The site on PurS, a phosphoribosylformylglycinamidine synthase subunit from Alphaproteobacteria, mixes two kinds of chemistry. Hydrophobic side chains from a helix and a neighboring strand lie among acidic residues and lysines, so a binder has to cover the greasy surface without stranding charges. The binder here is a nanobody. Every structure and binding change below is a computational prediction, not an observation.

Target sequence: MTIDVIIDIFPKKEVLNPETEAVKKTLSNLGYKNIDELVLSKQIKLSFKNLNEEDCIYQSKLMCDQILVNTNIQDYEISLLKKD

Starting nanobody: DVQLVESGGGLVQPGGSLRLSCAASGRSFSAGPRGWFRQAPGKAREFVVAIRYFDGTYDAVSLEGRFTISRDNAKNTVYLQINSLRPEDTAVYYCASSNIYRQYPSQDASDYMYWGQGTLVTVSS

Here is the predicted structure of the unmutated complex.
């Protein structure tokens, strides 16, 4: 039995993200003027064996706090992938 | 999917108290918050309170101290206690649930995926 978890990692709104600013500038120079918001994010999928849903979320949170996320400049969201 | 049913609304006098209940059925996501929003006639839906139970710990956020929230995990039910009721508290109160774990219970309605039908609270003037 496996449980799939989705982790979305994205910059904090209040923290300037140089990559996002560079992409915004390039898109503006190319003529794309009607963009209200641009967010660059990373998605990590994890598959757990032999764990219940709560433990999968708990271990994912620990991984985020310990290594996957720089919590000074990023936020994260954890959800379960709906299985077919 | 989660189905949410509110109860406990009614007519109350200013200065009174009221307890609203939200029972959940179906598959719930305990690491996501359960909360209450309200909507008065002609106004936008407003955050009231939310609670999350995760890793043996309750985390709660409320609009003001007059609003408190508690959870009965055995009944899969959350309760909103409203104290010192005022006429401006008149609104339809909605229970909401999210299936996303965040570092904090969200106060933004767009982060909640499941909604109840609402229960009307009327505070006489």
């Amino acid at each position: 039995m496996t449980i799939d978890v989705i982790i979305d990692i994205f910059p904090k709104k209040e923290v300037l993200n140089p990559e996002t600013e560079a992409v915004k500038k390039t898109l503006s120079n190319l003529g794309y003027k009607n963009i209200d918001e641009l967010v660059l994010s990373k998605q990590i999928k994890l598959s757990f064996k032999n764990l219940n849903e709560e433990d999968c979320i708990y271990q994912s949170k620990l991984m985020c706090d310990q290594i996957l996320v720089n919590t000074n400049i990023q936020d994260y969201e954890i959800s379960l992938l709906k299985k077919d | 999917d989660v189905q949410l049913v509110e109860s406990g609304g009614g007519l109350v006098q200013p200065g009174g108290s009221l307890r609203l209940s939200c029972a959940a059925s179906g598959r719930s996501f305990s690491a996501g918050p359960r909360g209450w929003f309200r909507q008065a006639p002609g106004k936008a839906r407003e955050f009231v309170v939310a609670i999350r139970y995760f890793d043996g710990t309750y985390d709660a956020v409320s609009l003001e101290g007059r609003f408190t929230i508690s959870r009965d995990n055995a009944k899969n039910t959350v309760y909103l206690q409203i104290n010192s009721l005022r006429p401006e508290d008149t609104a339809v109160y909605y229970c909401a649930s999210s299936n996303i774990y965040r570092q904090y219970p969200s106060q933004d309605a767009s982060d909640y995926m499941y909604w109840g039908q609402g229960t009307l609270v009327t505070v006489s003037s």

Numbering runs sequentially along each chain rather than by an antibody scheme. All edits are to the binder, and each round is compared with the template, the best design so far.

## Round 1: R27I

R27, in CDR1, forms a salt bridge with target E53. The prediction for R27I against PurS: strongly unfavorable. No reliable pose emerges, and the starting design remains the template. Arginine seems to matter here, whether through its charge or its effect on loop shape.

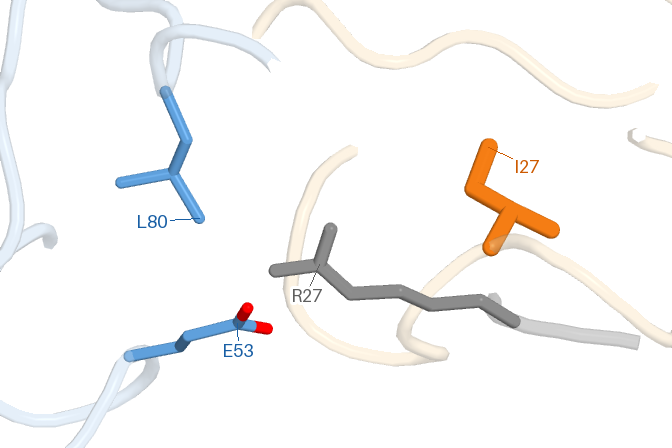
R27I beside target E53 and L80, with the old side chain gray, the new one orange and target residues blue. Here and below, any dashes link polar atoms that lie close in one sampled model; the discussion ignores those that don't recur across predictions.

## Round 2: S28I+Q103S+D108K

Q103, in CDR3, rests against target Y76, while S28 and D108 have no lasting contact. Introducing these edits is predicted to raise binding, and all three enter the template.

S103 keeps the contact and hydrogen bonds to target D75 and the Y76 backbone, and the two main chains pair as well. Binder Y104 now lies against target F10 and D75 and hydrogen bonds to E77. A smaller side chain plausibly lets CDR3 settle against the strand, though the serine is not tested alone. I28 makes no contact, and K108 sits near the like charge of target K13.

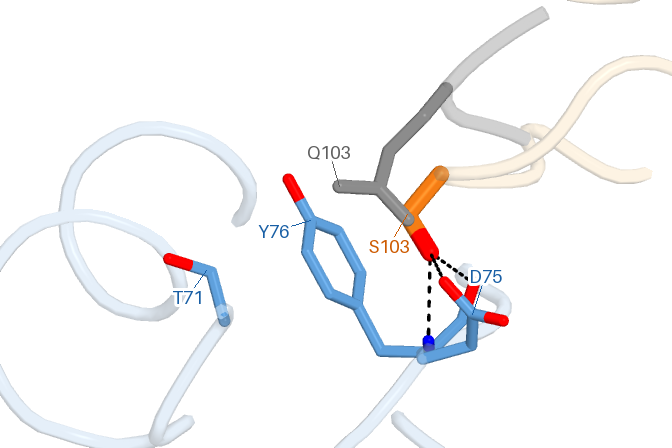
Q103S with target T71, D75 and Y76.

## Round 3: S30N+D55N+Y101G

S30 hydrogen bonds to target E54, and D55 grazes target K61. Y101 lies against target K61, Y76 and I78, pairing its backbone with I78. The modeled complex suggests that this set greatly loosens binding. It has no dependable pose and is dropped. Losing the ring that spans helix and strand is a likely cause, though the other edits may contribute.

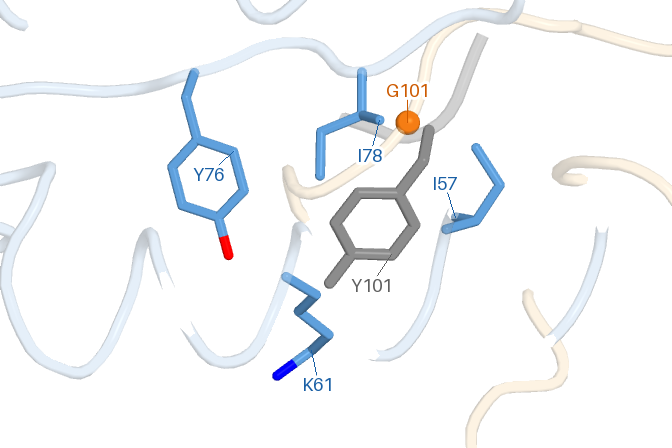
Y101G overlaid on the template pose, with target I57, K61, Y76 and I78.

## Round 4: N99I+S103R+K108L

N99 brushes target I78 and S79, S103 bonds to target D75 and Y76, and K108 is near target K13. These edits may render the binder far less potent, by prediction, so the template stays. The model cannot place the variant with confidence. Arginine may be too long for the serine's close fit, and removing the lysine pairing does not rescue the set.

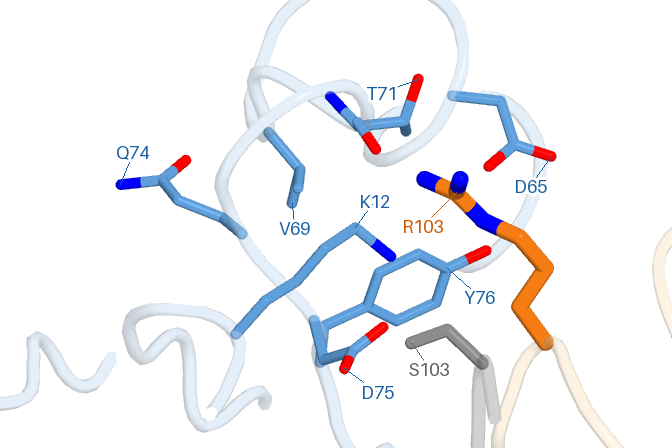
S103R overlaid on the template pose, with target residues including D65, D75 and Y76.

## Round 5: A31V+I100V+A109E

A31 touches target I57, I100 leans on target E77, and A109 has no steady partner. Bottom line on the trio: improved predicted binding, and a new template.

V31 stays against target I57, while V100 only skims target E77, I78 and S79. Binder F29 gains contact with target E53 and E54, and the S30 backbone bonds to E54. E109 touches nothing consistently. CDR1 appears better seated on the helix, perhaps through the larger valine, but the credit cannot be divided.

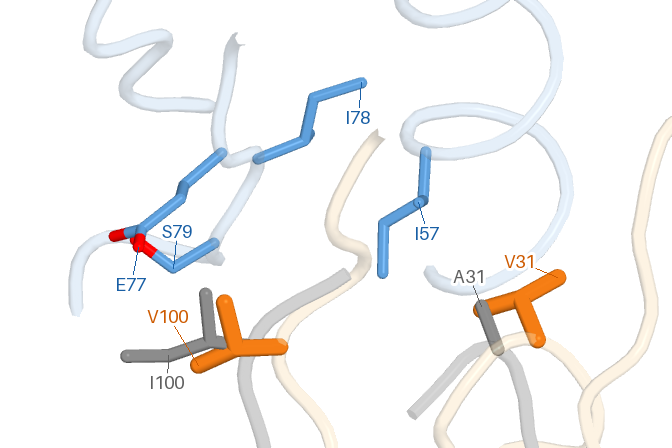
I100V and A31V with target I57, E77, I78 and S79.

## Round 6: Y53H+D55L+Y101L

Y53 and D55, in CDR2, have no regular contact in this template, whereas Y101 meets target K61, Y76 and I78. The computed verdict against PurS: strongly unfavorable. No clear pose forms, and the edits are discarded. Leucine is hydrophobic but may not replace a broad, flat ring; the CDR2 edits could also disturb their own loop.

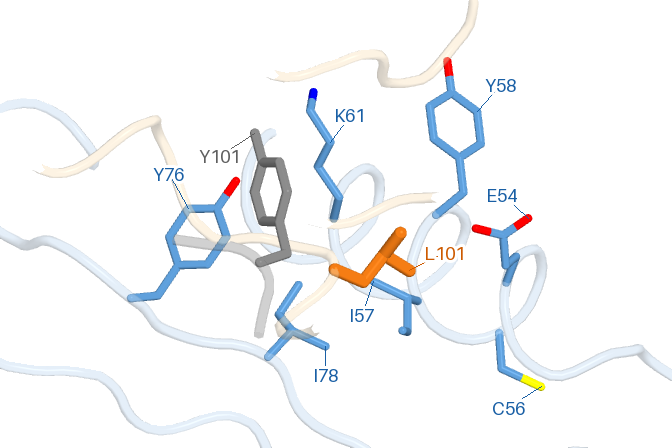
Y101L overlaid on the template pose, with target residues including I57, K61, Y76 and I78.

## Round 7: N99D

N99 lightly touches target I57 and I78. Introducing N99D is expected to leave binding about intact, and the template keeps asparagine. D99 skims target I78 and S79. Binder V100 gains contact with target E77 and Y101 with target I57, but F29 loses target E53, E54 and L80. These shifts may offset each other.

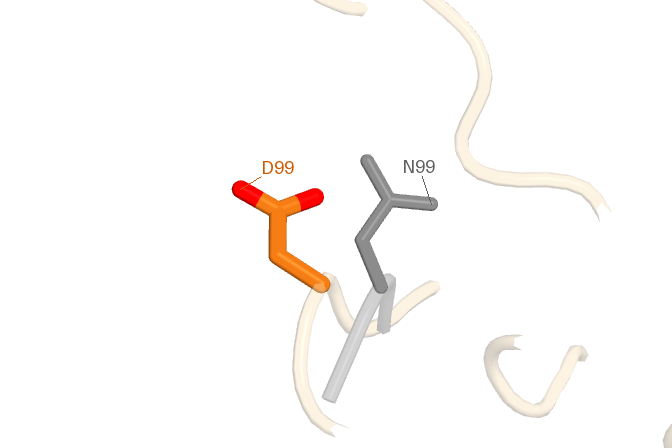
N99D, with no target residue close enough to draw.

## Round 8: R27M+Y53R+Y104I

R27 pairs with target E53, and Y53 has no steady partner. Y104 covers target F10, D75 and E77, hydrogen bonding to the last. Modeling suggests that the combination loosens binding, so it is set aside.

M27 makes no lasting contact, R53 only grazes target E54, and I104 retains just target D75. The loss of a salt bridge, an aromatic contact and a hydrogen bond could each play a part.

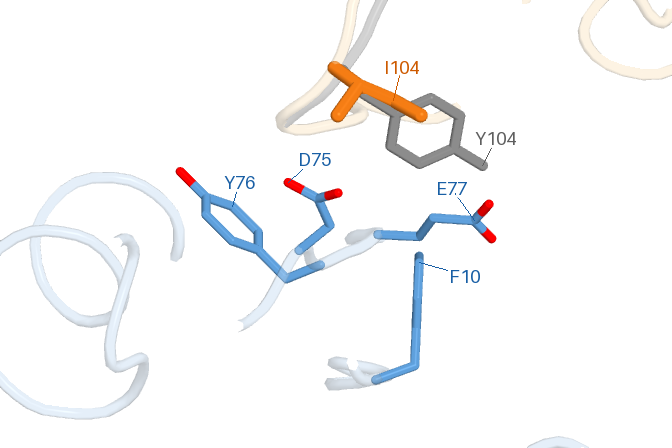
Y104I with target F10, D75, Y76 and E77.

## Round 9: F29S+N99W+V100T

F29 lies across target E53, E54, I57 and L80, while N99 and V100 sit at the fringe of the contact near target I78. The model indicates that these edits may make the binder much less potent. The template is unchanged.

S29 hardly reaches target E54. W99 contacts target L80 and T100 hydrogen bonds to target S79, but these additions apparently cannot replace the phenyl ring's hydrophobic cover, and they may carry costs of their own.

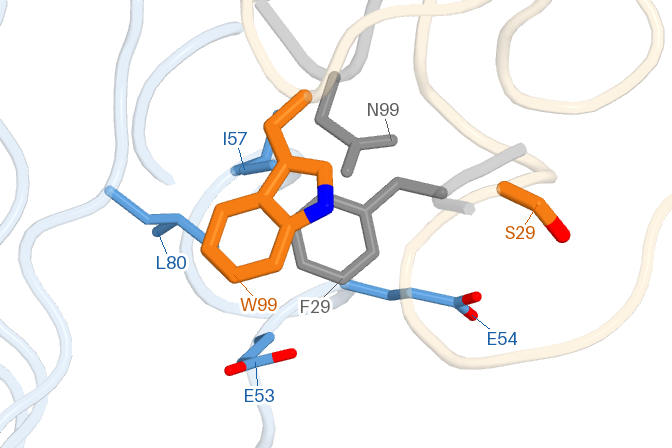
F29S and N99W with target E53, E54, I57 and L80.

## Round 10: F29Y+S103T+Y104H

F29 covers the patch around target I57 and L80, S103 bonds to target D75 and Y76, and Y104 spans target F10, D75 and E77. Bottom line on these conservative edits: poorer predicted binding, and none is kept.

Y29 holds most of its contacts and adds a hydrogen bond to target E53, and T103 preserves the serine's bonds. H104, however, only brushes target K12 and D75. That makes the smaller ring the leading suspect, although it is not isolated.

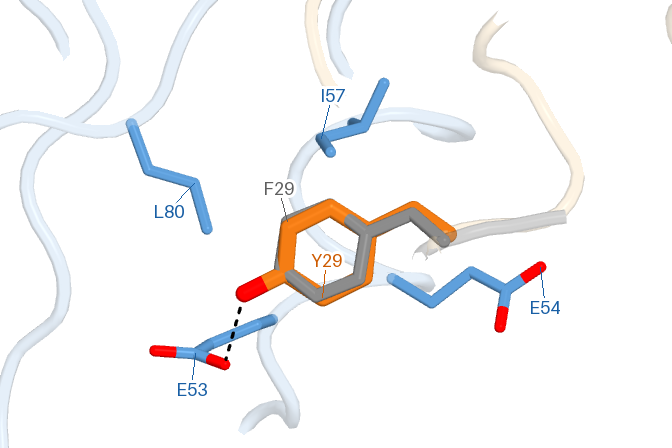
F29Y with target E53, E54, I57 and L80.

## Round 11: F29S+V100T+Y101F

F29 sits over target I57 and L80, V100 skims the strand, and Y101 meets target K61, Y76 and I78. This set against PurS: strongly unfavorable in the prediction, and not carried forward.

F101 keeps the tyrosine's contacts and adds target I57, and T100 touches target E77 and bonds to S79. S29 scarcely reaches target I57, and binder S30 loses its backbone bond to target E54. The visible damage is in CDR1, but hidden costs in CDR3 remain possible.

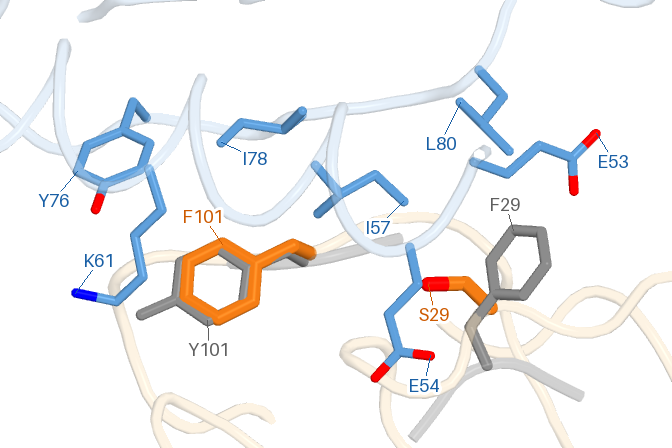
Y101F and F29S with target residues including I57, K61, Y76, I78 and L80.

## Round 12: F29G+G56R+Y101Q

The rings of F29 and Y101 cover target I57, L80, Y76 and I78 between them, and G56 just reaches target Y58. Introducing the three edits is predicted to lower binding sharply. The variant finds no convincing pose and is dropped. Removing both rings probably leaves too little to cover the hydrophobic surface.

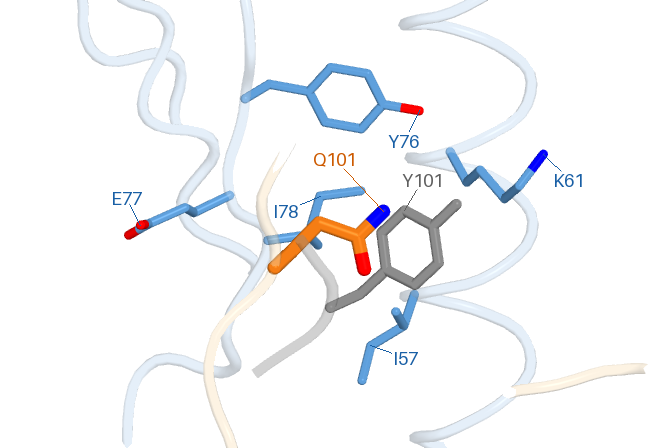
Y101Q overlaid on the template pose, with target I57, K61, Y76, E77 and I78.

## Round 13: Y101F+S103A+Y104F

Each edit removes a hydroxyl. Y101 rests against target K61, Y76 and I78, S103 bonds to target D75 and Y76, and Y104 bonds to target E77. The modeling points to much looser binding, with no trustworthy pose, and the template stands. Since F101 keeps its contacts in round 11, the lost hydrogen bonds at 103 and 104 are the likelier cause.

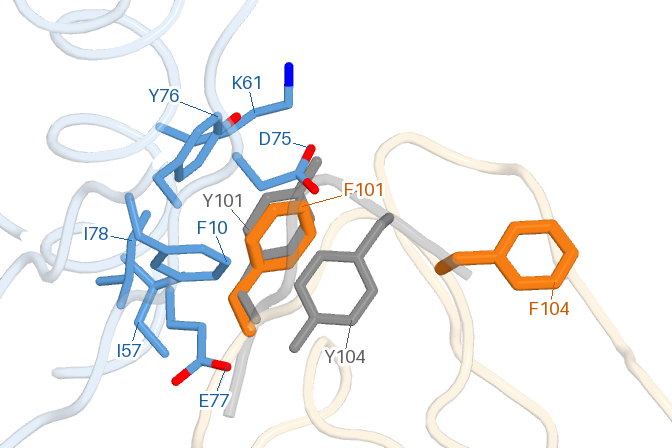
Y101F and Y104F with target residues including F10, K61, Y76, E77 and I78.

## Round 14: F29S

F29, which contacts target E53, E54, I57 and L80, now changes alone. F29S may leave the binder less potent, the model predicts, so phenylalanine stays.

S29 has no lasting contact. Farther off, binder Y104 loses its packing against target E77, and K108 moves from target K13. The ring evidently helps seat the binder. The drop is smaller than in rounds 9 and 11, suggesting that the accompanying edits, which both times include V100T, add harm.

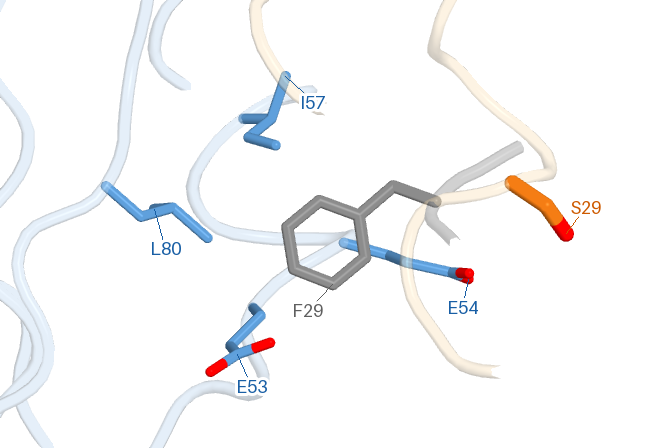
F29S with target E53, E54, I57 and L80.

## Round 15: F54L+D55G+S103K

Binder F54 leans on target K61, D55 has no steady partner, and S103 bonds to target D75 and Y76. Bottom line: far poorer predicted binding, with no settled pose, and the edits are discarded. Lysine could in principle pair with the aspartate, but like arginine it may not fit. The CDR2 edits may share the blame.

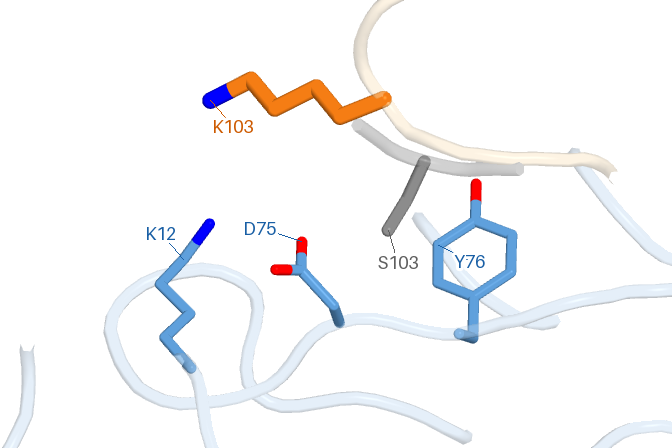
S103K overlaid on the template pose, with target K12, D75 and Y76.

## Round 16: S103Y

S103 sits close against target D75 and Y76. The forecast for S103Y against PurS: strongly unfavorable. No reliable pose results, and serine stays. This lone edit shows that a hydroxyl is not sufficient; it probably needs a short side chain that lets the backbones meet.

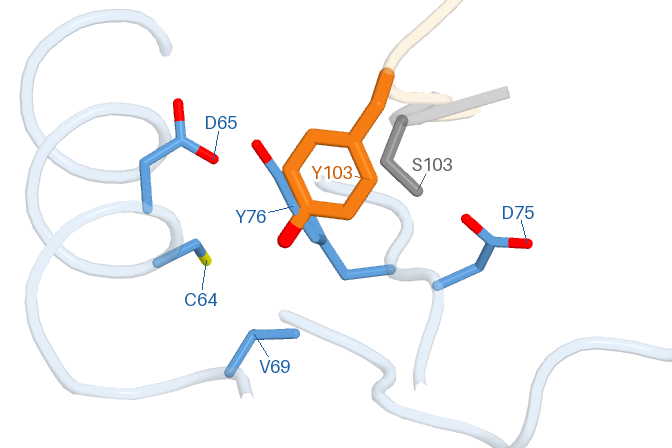
S103Y overlaid on the template pose, with target C64, D65, V69, D75 and Y76.

## Round 17: S30Q+Y101D+R102K

S30 hydrogen bonds to target E54, Y101 lies against target K61, Y76 and I78, and R102 forms a salt bridge with target E77. Introducing this set is expected to lower binding steeply. The pose is uncertain and the template unchanged. Aspartate puts a charge on a largely hydrophobic patch, a plausible cost on top of any from the other edits.

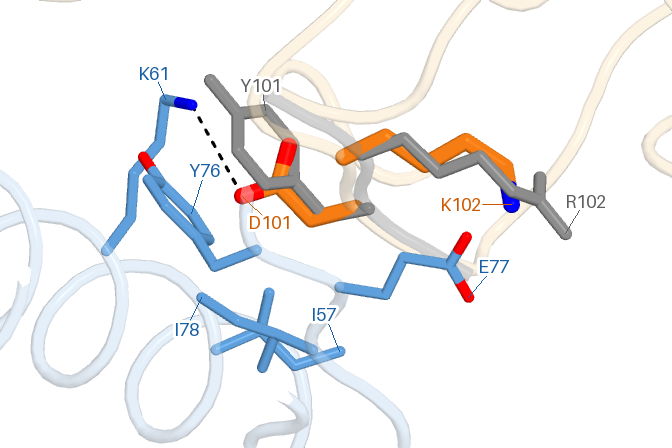
Y101D and R102K with target I57, K61, Y76, E77 and I78.

## Round 18: R27K+R102L+S103T

R27 and R102 form salt bridges with target E53 and E77 respectively, and S103 bonds to target D75 and Y76. The model suggests that these edits greatly loosen binding. They give no dependable pose and are dropped. Threonine keeps its bonds in round 10, so suspicion falls on the arginine replacements, especially a leucine that cannot pair with glutamate.

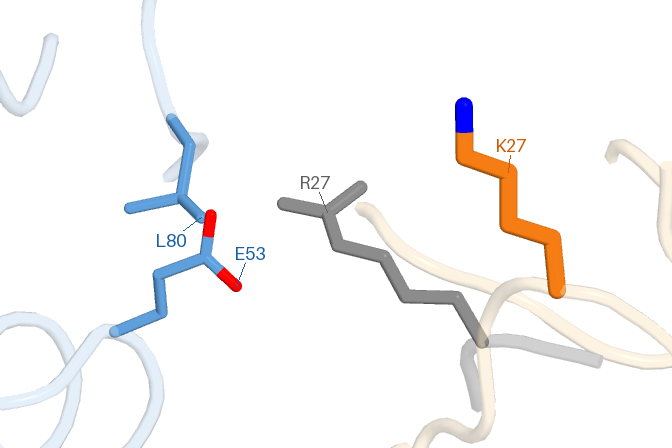
R27K overlaid on the template pose, with target E53 and L80.

## Round 19: P105K

P105, in CDR3, has no steady contact with the target. P105K may make the binder more potent, by prediction, and it joins the template.

K105 has no steady contact either. Binder Y53 now meets target E54, F54 meets target Y58, and V100 meets target E77. Meanwhile R27 loses its salt bridge, and F29 leaves target E53 and E54. The contacts do not clearly explain the gain; releasing the proline constraint may let the loops resettle.

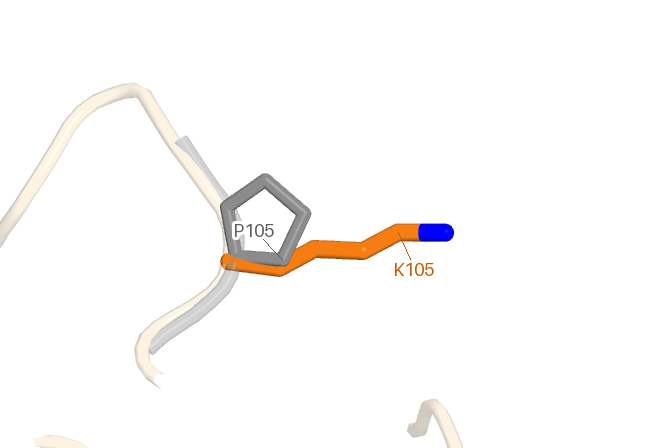
P105K, with no target residue close enough to draw.

## The resulting design

The best design overall carries S28I+A31V+I100V+Q103S+P105K+D108K+A109E. It is predicted to bind far better than the start, with a confidently modeled interface.

Final sequence: DVQLVESGGGLVQPGGSLRLSCAASGRIFSVGPRGWFRQAPGKAREFVVAIRYFDGTYDAVSLEGRFTISRDNAKNTVYLQINSLRPEDTAVYYCASSNVYRSYKSQKESDYMYWGQGTLVTVSS

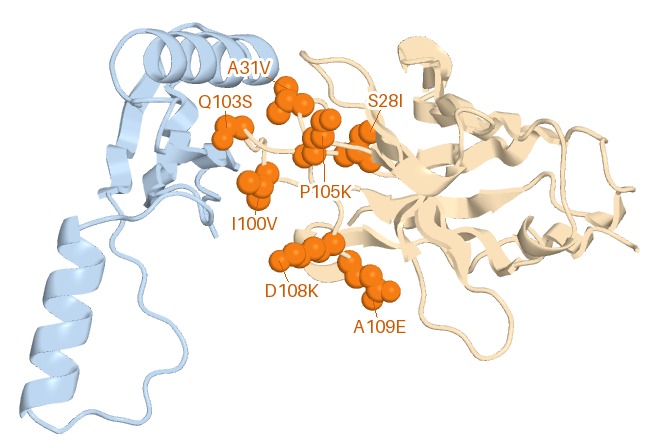
The final complex, with the target pale blue, the binder pale orange and side chains that differ from the start as orange spheres.

## What this target wants

The predictions favor aromatic cover for the hydrophobic surface: binder F29 over target I57 and L80, and Y101 among target I57, K61, Y76 and I78. Along the helix, binder S30, V31, Y53 and F54 add contacts with target E54, I57, Y58 and K61.

Along the strand, they favor backbone pairing from binder positions 101 and 103, with a small hydroxyl side chain at 103 bonding to target D75 and Y76. Binder R102 and Y104 supply polar partners for target E77, and the Y104 ring also covers target F10. Lysine is preferred to proline at binder position 105, apparently for indirect reasons.

The predictions argue against shrinking the rings at binder positions 29, 101 and 104, adding bulk at 103, or stripping the CDR3 hydroxyls together. R27 is also best retained, although its salt bridge is absent from the final model. The evidence for positions 27, 29, 103 and 105 includes single edits, while that for 101, 102 and 104 comes only from combinations and is less certain.